The target was a DUF1843 domain-containing protein from Longimicrobium, or possibly one domain of it: MVSSEPIIGPIKPYGPPIRDAVASGDTGRMRRVSDNAHRWLEEYPHHKDAGEVRAALADLDSALTRA

The starting design was a helical minibinder of 94 residues: GLSARERAALEVGREYLENARRNLRILRRRAGKLTDDDREIYIDFKSRSIRKVQRALDADDPAAARRLVFHGLGDEAARRVRRRMRRLERRYAA

Predicted structure:
């Protein structure tokens, strides 16, 4: 059976796109990424990857505060 | 000549591209169900990552390939790839 079926449900945020947003310095993009990750964490606070997301998001939100 | 570590980095770069392209095709089939934010954050990121790693491979640049691969990996995937790289390095050193 083919395992390439579409992903069902919202796309899980993960560390790399969040860290890439920080590196970009683009505060508009950074805010959108932060908002997306916060909304996901509200829906799935106990997801196995939530810890990775929270760690990356803390760095992003810190960078936004300094901006 | 390339060192064992450098050959391992290029091999992992090629493996990353195979996996990343496959995953991008899956995400694109879902594109109609994605918000503009999901599209920008995830599909565009993966496309940029693929282009950057491909350019490093085309330039035969193992250090850039390694750096760009790990930039694109979540924590669990990075641990798996580090183990894979150690195994490849041993193979190429033999």
């Amino acid at each position: 059976m083919v395992s390439s079926e579409p992903i069902i449900g919202p796309i899980k945020p993960y560390g790399p796109p969040i860290r890439d947003a920080v590196a970009s310095g683009d505060t508009g993009r950074m805010r959108r990424v932060s908002d997306n990750a916060h909304r996901w964490l509200e829906e799935y606070p106990h997801h196995k990857d939530a810890g990775e997301v929270r760690a990356a998001l803390a760095d992003l939100d810190s960078a936004l505060t300094r901006a | 000549g390339l060192s064992a570590r450098e050959r391992a980095a290029l091999e992992v770069g090629r493996e990353y591209l195979e996996n990343a392209r496959r995953n991008l095709r899956i995400l694109r089939r879902r594109a109609g169900k994605l918000t503009d934010d999901d599209r920008e954050i995830y599909i565009d990121f993966k496309s940029r990552s693929i282009r950057k790693v491909q350019r490093a491979l085309d330039a035969d640049d193992p250090a850039a390939a390694r750096r760009l691969v790990f930039h694109g990996l979540g924590d669990e995937a990075a641990r798996r790839v580090r183990r894979r790289m150690r195994r490849l390095e041993r193979r190429y050193a033999a």

The site comprised a proline-rich loop near the target's N-terminus, running through I7, I11 and Y14, and helical surfaces bearing P16, P17, D20, R29, N36 and E52. No binding was measured, and every structure and outcome here was computed. Each mutant was compared with the template, the best design up to that point. The first template was the starting design, which could not be placed reliably on the target.

R22L with D37A was predicted to weaken binding. These edits removed charges from binder helices 1 and 2, but neither mutant nor template had a dependable pose, so no contact explained the difference.

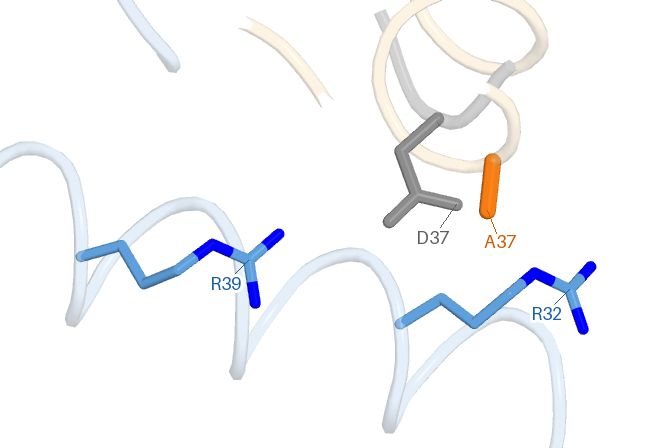
D37A near target R32 and R39, with the old side chain gray, the new one orange and target residues blue. Each close-up shows one of several predicted models, with close polar atoms joined by dashes; the text follows the consensus of the predictions, so the two can differ.

Y42L with G72A was predicted to be strongly favorable, and the mutant became the template. A defined complex emerged, with L42 in helix 2 resting against target I11 and A72 in helix 3 grazing target P16. Leucine may have suited the nonpolar loop, and alanine may have steadied its helix, but their contributions could not be separated.

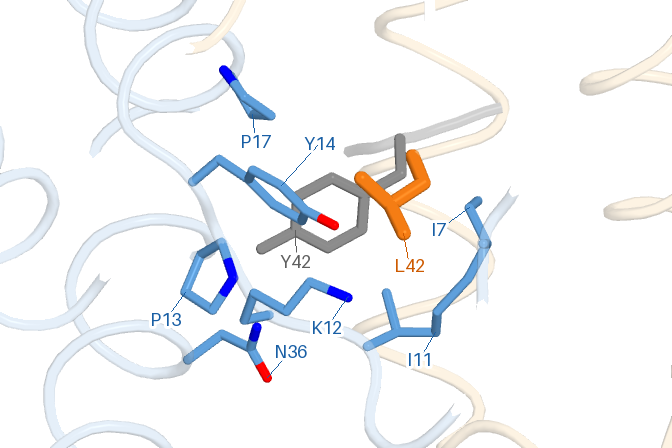
Y42L beside target I11, P13, Y14 and P17.

Consider V12I with A77R. Relative to the template, predicted affinity fell sharply. Binder V12 and A77 had only brushed target V2 and S3, and enlarging both left the placement uncertain. Such slight contacts did little to explain the loss.

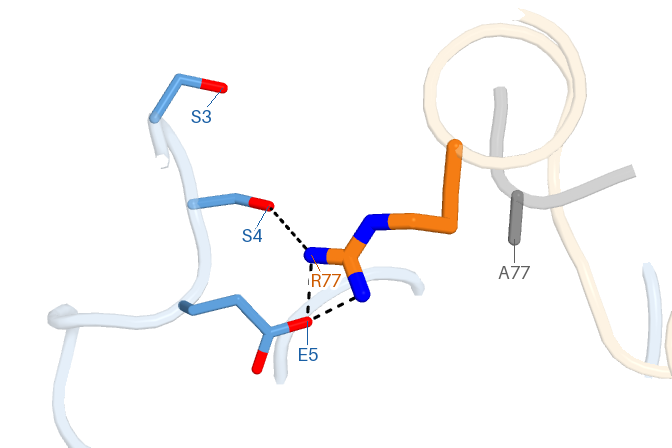
A77R beside target S3, S4 and E5.

L42V with R48Y greatly weakened modelled binding. In the template, L42 had met target I11, while R48 had formed a salt bridge with target D20, close to the like-charged target R29. Valine shortened the first side chain, tyrosine removed the second's charge, and no reliable pose remained.

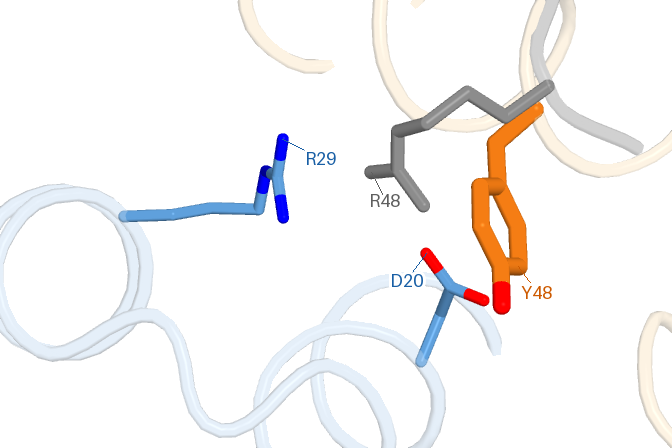
R48Y laid onto the template's pose, with target D20 and R29.

E15V with V81H was computed to be highly unfavorable. Binder E15 had lain against target V2, whereas V81 had no steady partner. The complex became ill-defined, perhaps partly because valine is shorter than glutamate and less suited to a helix.

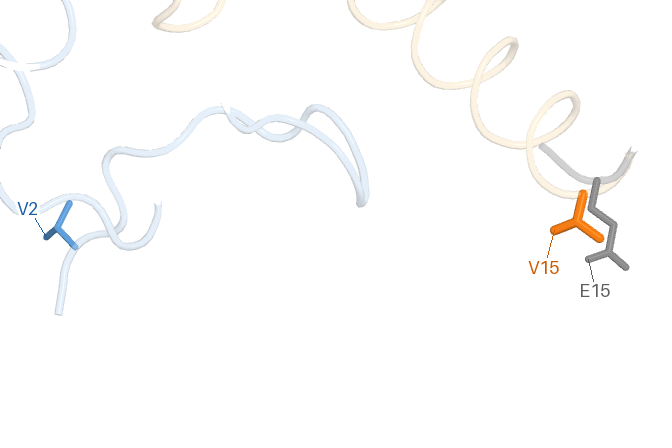
E15V beside target V2.

For L42I with F70L, predicted affinity was much lower, and the binder lost its defined position. Binder F70 had made no lasting target contact but may have supported the fold. Isoleucine, like valine, branches next to the backbone and may have met target I11 less well than leucine did.

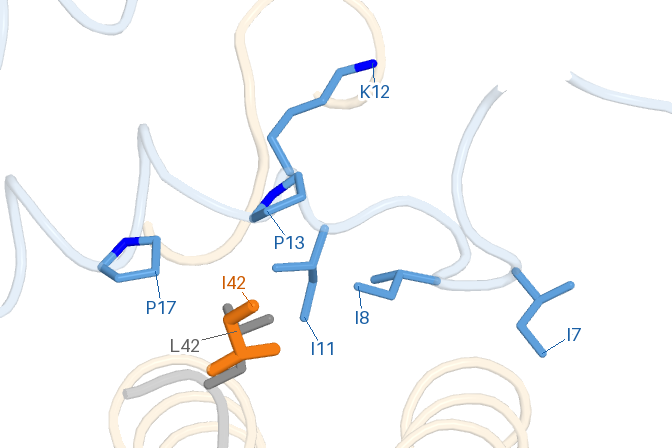
L42I among target I7, I11, P13 and P17.

N19H, D37A, L42Y and D75A together were predicted to weaken binding severely. Binder N19 had hydrogen-bonded to the backbone of target V2, D37 had paired with target R39, L42 had touched target I11, and D75 had lain against target E52. Removing the like charge at that last contact did not compensate for the other changes, and the pose became unreliable.

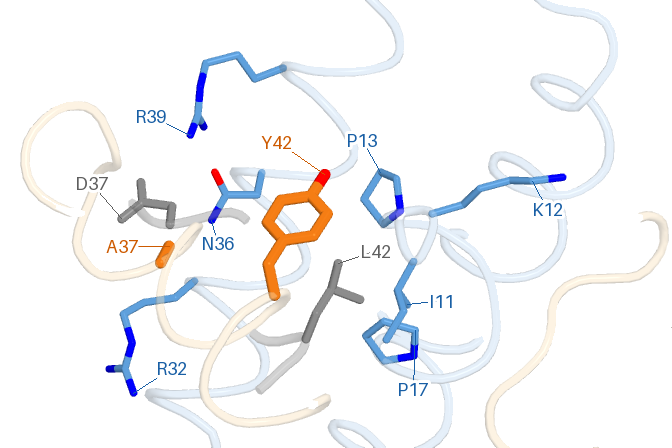
L42Y and D37A with target I11, P13, R32 and R39.

K52R with R84Y was strongly favorable in the prediction, and both edits were carried forward. Binder R52 kept the salt bridge that lysine had made with target D20, and Y84 in helix 4 gained a glancing contact with target V2. The binder shifted: its D38 paired with target R39, its Y16 and N19 left target V2, and its L27 left target I7. Arginine can offer a carboxylate two hydrogen bonds at once, which may have helped, but the gain belonged to the pair.

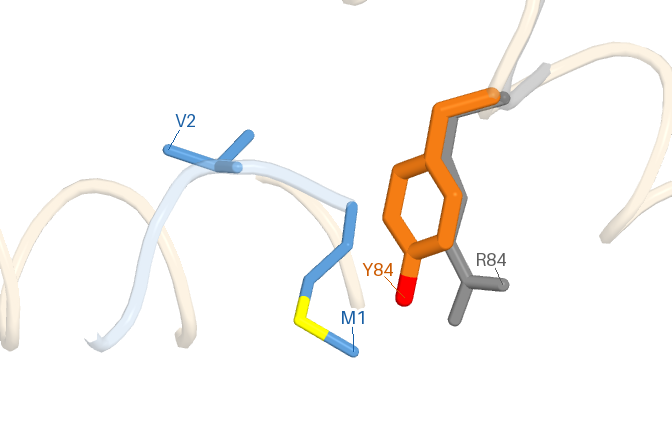
R84Y beside target M1 and V2.

Consider L27V, D38R, I41A and Y84D. Predicted affinity dropped steeply, and the placement was lost. Binder L27 had contacted target I11, I41 had nestled among target Y14, R32, V33 and N36, and Y84 had skimmed target V2. Binder D38 had hydrogen-bonded to target Y14 and paired with target R39. Shrinking the nonpolar side chains probably left gaps, while the new arginine would have faced a like charge.

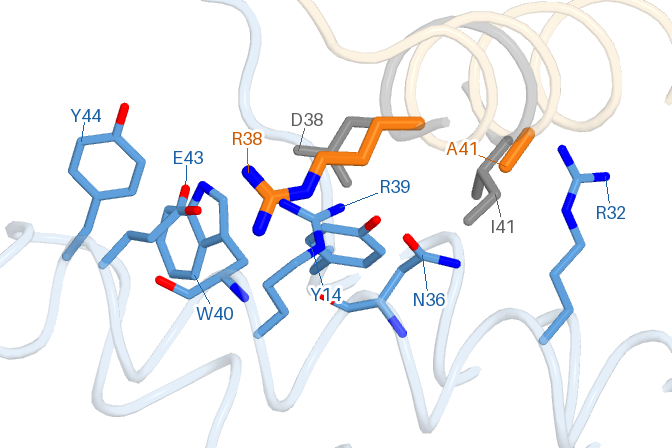
I41A and D38R laid onto the template's pose, with target Y14, R32, N36 and R39.

E40Q with F45Y weakened predicted binding considerably, leaving no trustworthy pose. Glutamine could not keep the salt bridge between binder E40 and target R32. Binder F45 had lain across target P16, P17 and D20, where an added hydroxyl may have been hard to accommodate.

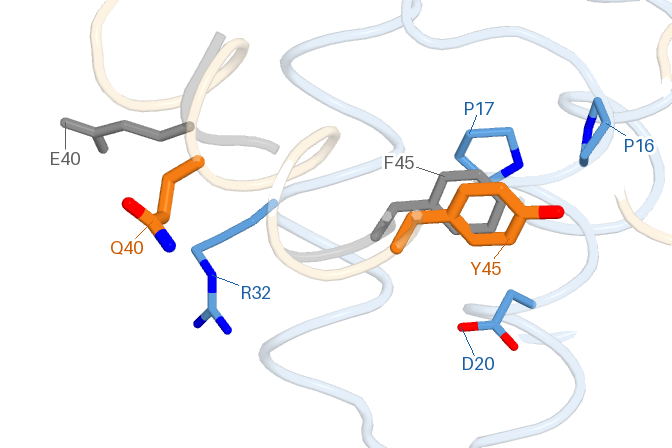
F45Y and E40Q with target P16, P17, D20 and R32.

F45L with D75Y was modelled as very unfavorable, and the complex was unresolved. Leucine lacked the flat ring that F45 had presented to the target prolines, a surface well suited to aromatic groups. Binder D75 had made a backbone hydrogen bond to target E52, which a bulky tyrosine may have disturbed.

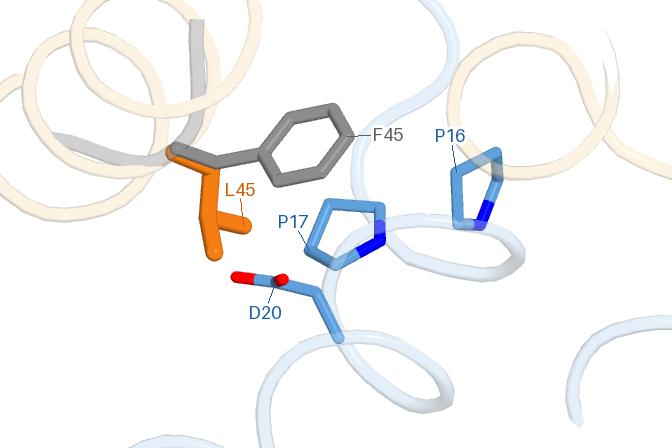
F45L laid onto the template's pose, with target P16, P17 and D20.

With L42Y, R52K, V81L and Y84R, computed affinity was greatly reduced. Binder L42 had rested on target P13, whereas Y42 spread over target I11, P13, Y14 and P17 and hydrogen-bonded to target N36. The binder shifted, however, and its D38 lost target Y14 and R39, although its D37 picked up the latter. Binder K52 scarcely reached target D20, and neither L81 nor R84 found a partner. Broader contact at one position had accompanied losses elsewhere.

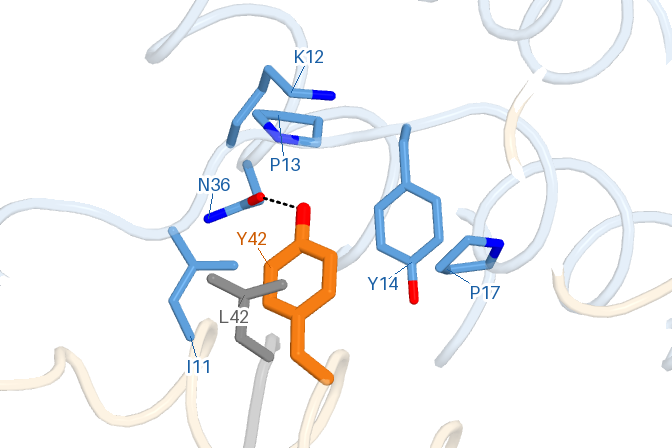
L42Y among target I11, P13, Y14, P17 and N36.

I26R, L27I, L42Q and A72L were predicted to weaken binding markedly. In a shifted pose, binder I27 moved from target I11 to I7, and Q42 from target P13 to I11. Binder R26 and L72 only grazed target P6 and P16, respectively. Binder H71 lost its hydrogen bond to target D20, a plausible cost alongside the placing of a polar amide against a nonpolar loop.

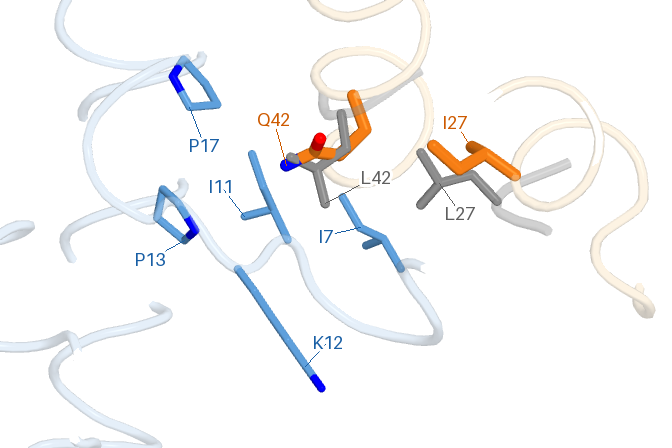
L42Q and L27I with target I7, I11 and P13.

E15W, L42Y, R48Y and E76Y proved deeply unfavorable in the prediction, with no settled pose. Binder E15 had lacked a steady partner in this template, but R48 and E76 had formed salt bridges with target D20 and K48, respectively. Tyrosines could replace neither and, with Y42 beside target P13, may have crowded the interface.

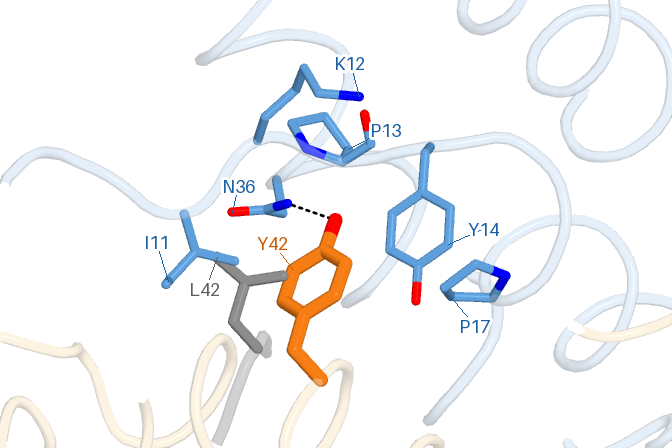
L42Y near target I11, P13, Y14 and P17.

Consider R22S with F45Q. Predicted affinity fell far below the template's, and the placement became uncertain. Because binder R22 had made no steady target contact, the likelier cause was the loss of the F45 ring from target P16 and P17.

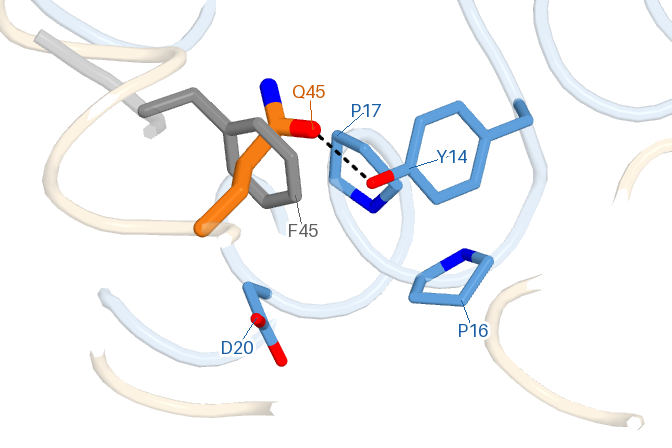
F45Q beside target Y14, P16, P17 and D20.

E15N, R22N, L42Y and H71F greatly weakened computed binding and left no dependable pose. The asparagines replaced residues without target partners, though they may have loosened helix 1. Tyrosine again enlarged the side chain at target P13, and phenylalanine could not reproduce the hydrogen bond from binder H71 to target D20.

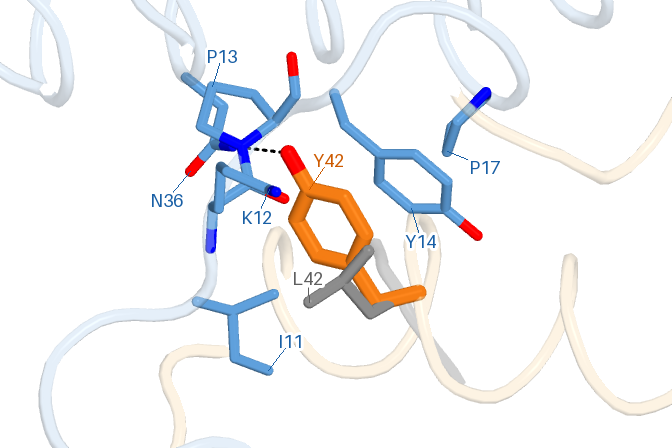
L42Y with target I11, P13, Y14 and N36.

L42Y with Y84E was predicted to be strongly unfavorable. Binder Y42 extended along target I11 to Y14, reached P17 and hydrogen-bonded to the target's K12 backbone, while E84 just touched target M1. The shifted binder regained contacts with target V2, but its D38 again lost target Y14 and R39. Tyrosine may have displaced the binder, although both mutants showing this loss also lacked Y84.

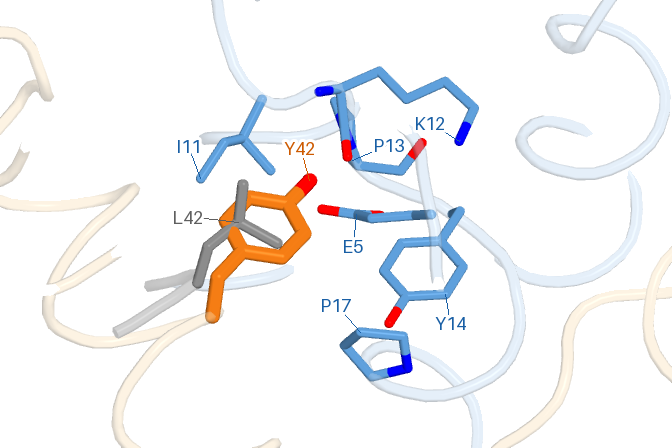
L42Y along target I11, K12, P13, Y14 and P17.

For R48Y, R52E, A72I and R87Y, modelled affinity was much lower and the pose unreliable. Both binder arginines that had paired with target D20 were gone, and E52 would be expected to repel that aspartate. Isoleucine added bulk where A72 had skimmed target P16, while R87 had had no steady contact to lose.

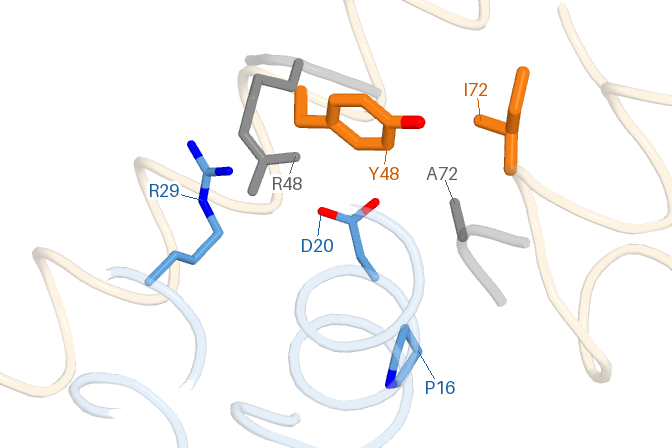
R48Y and A72I laid onto the template's pose, with target P16, D20 and R29.

R22A, D37S, K46L and A77Q were predicted to strengthen binding, and all were kept. Binder S37 hydrogen-bonded to target N36, which aspartate had only brushed. Binder Q77 reached the previously untouched backbone of target I8 with a hydrogen bond and lay against target I8 and K12, while binder V81 gained target I7. Positions 22 and 46 still had no steady partners. The new neutral hydrogen bonds plausibly outweighed the costs: binder R48 lost its salt bridge with target D20, I41 left target R32, and R52 approached the like-charged target R29.

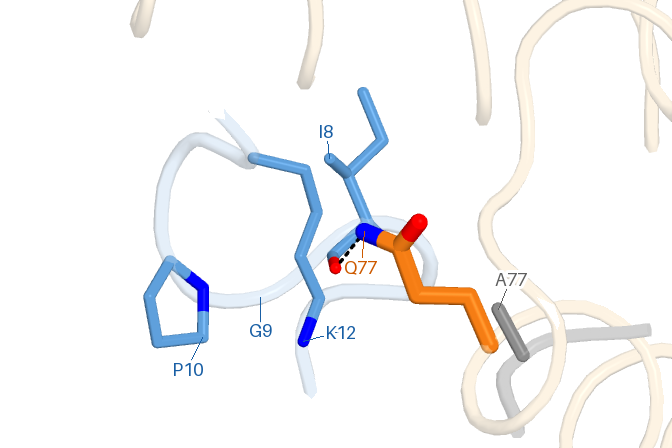
A77Q beside target I8, G9, P10 and K12.

This mutant was the best design overall, with a confidently modelled interface and far stronger predicted binding than the start. It carried R22A, D37S, Y42L, K46L, K52R, G72A, A77Q and R84Y: GLSARERAALEVGREYLENARANLRILRRRAGKLTDSDREILIDFLSRSIRRVQRALDADDPAAARRLVFHALGDEQARRVRRYMRRLERRYAA

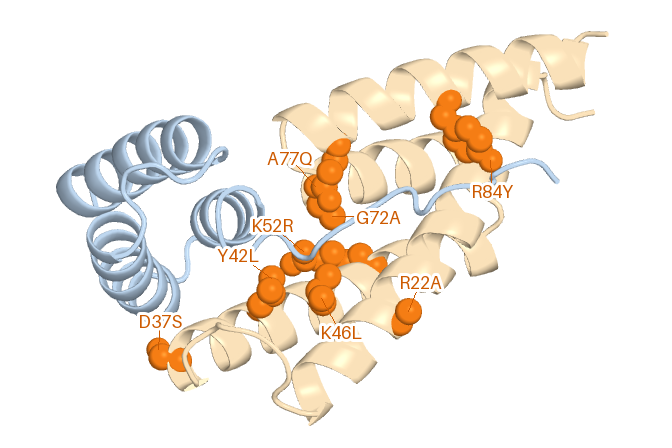
The final complex, with the target pale blue, the binder pale orange and side chains differing from the start as orange spheres.

Because edits always came in groups, the preferences at individual positions remained inferences. The predictions favored a nonpolar center on binder helix 2: I41 against target Y14 and V33, L42 against target I11 and P13, and F45 over target P16 and P17. The target's loop was further covered by binder Y16, L27, V81 and Y84 along I7, I8 and I11. Around this center, the favored design supplied hydrogen bonds from binder S37, D38 and Q77 to target N36, Y14 and the I8 backbone, respectively. Target D20 was met by binder R52 and H71, target R29 by binder D44, and target K48 by binder E76.

The predictions disfavored mutants that replaced L42 with an aromatic, polar or β-branched residue, exchanged F45 for tyrosine, leucine or glutamine, or put tyrosine in place of R48. Bulk at binder position 72, charge at 84, and an acid or phenylalanine facing target D20 likewise appeared only in poorer designs. Overall, they favored closely fitted nonpolar side chains on the target's proline-rich surface, with complementary polar partners around its edge.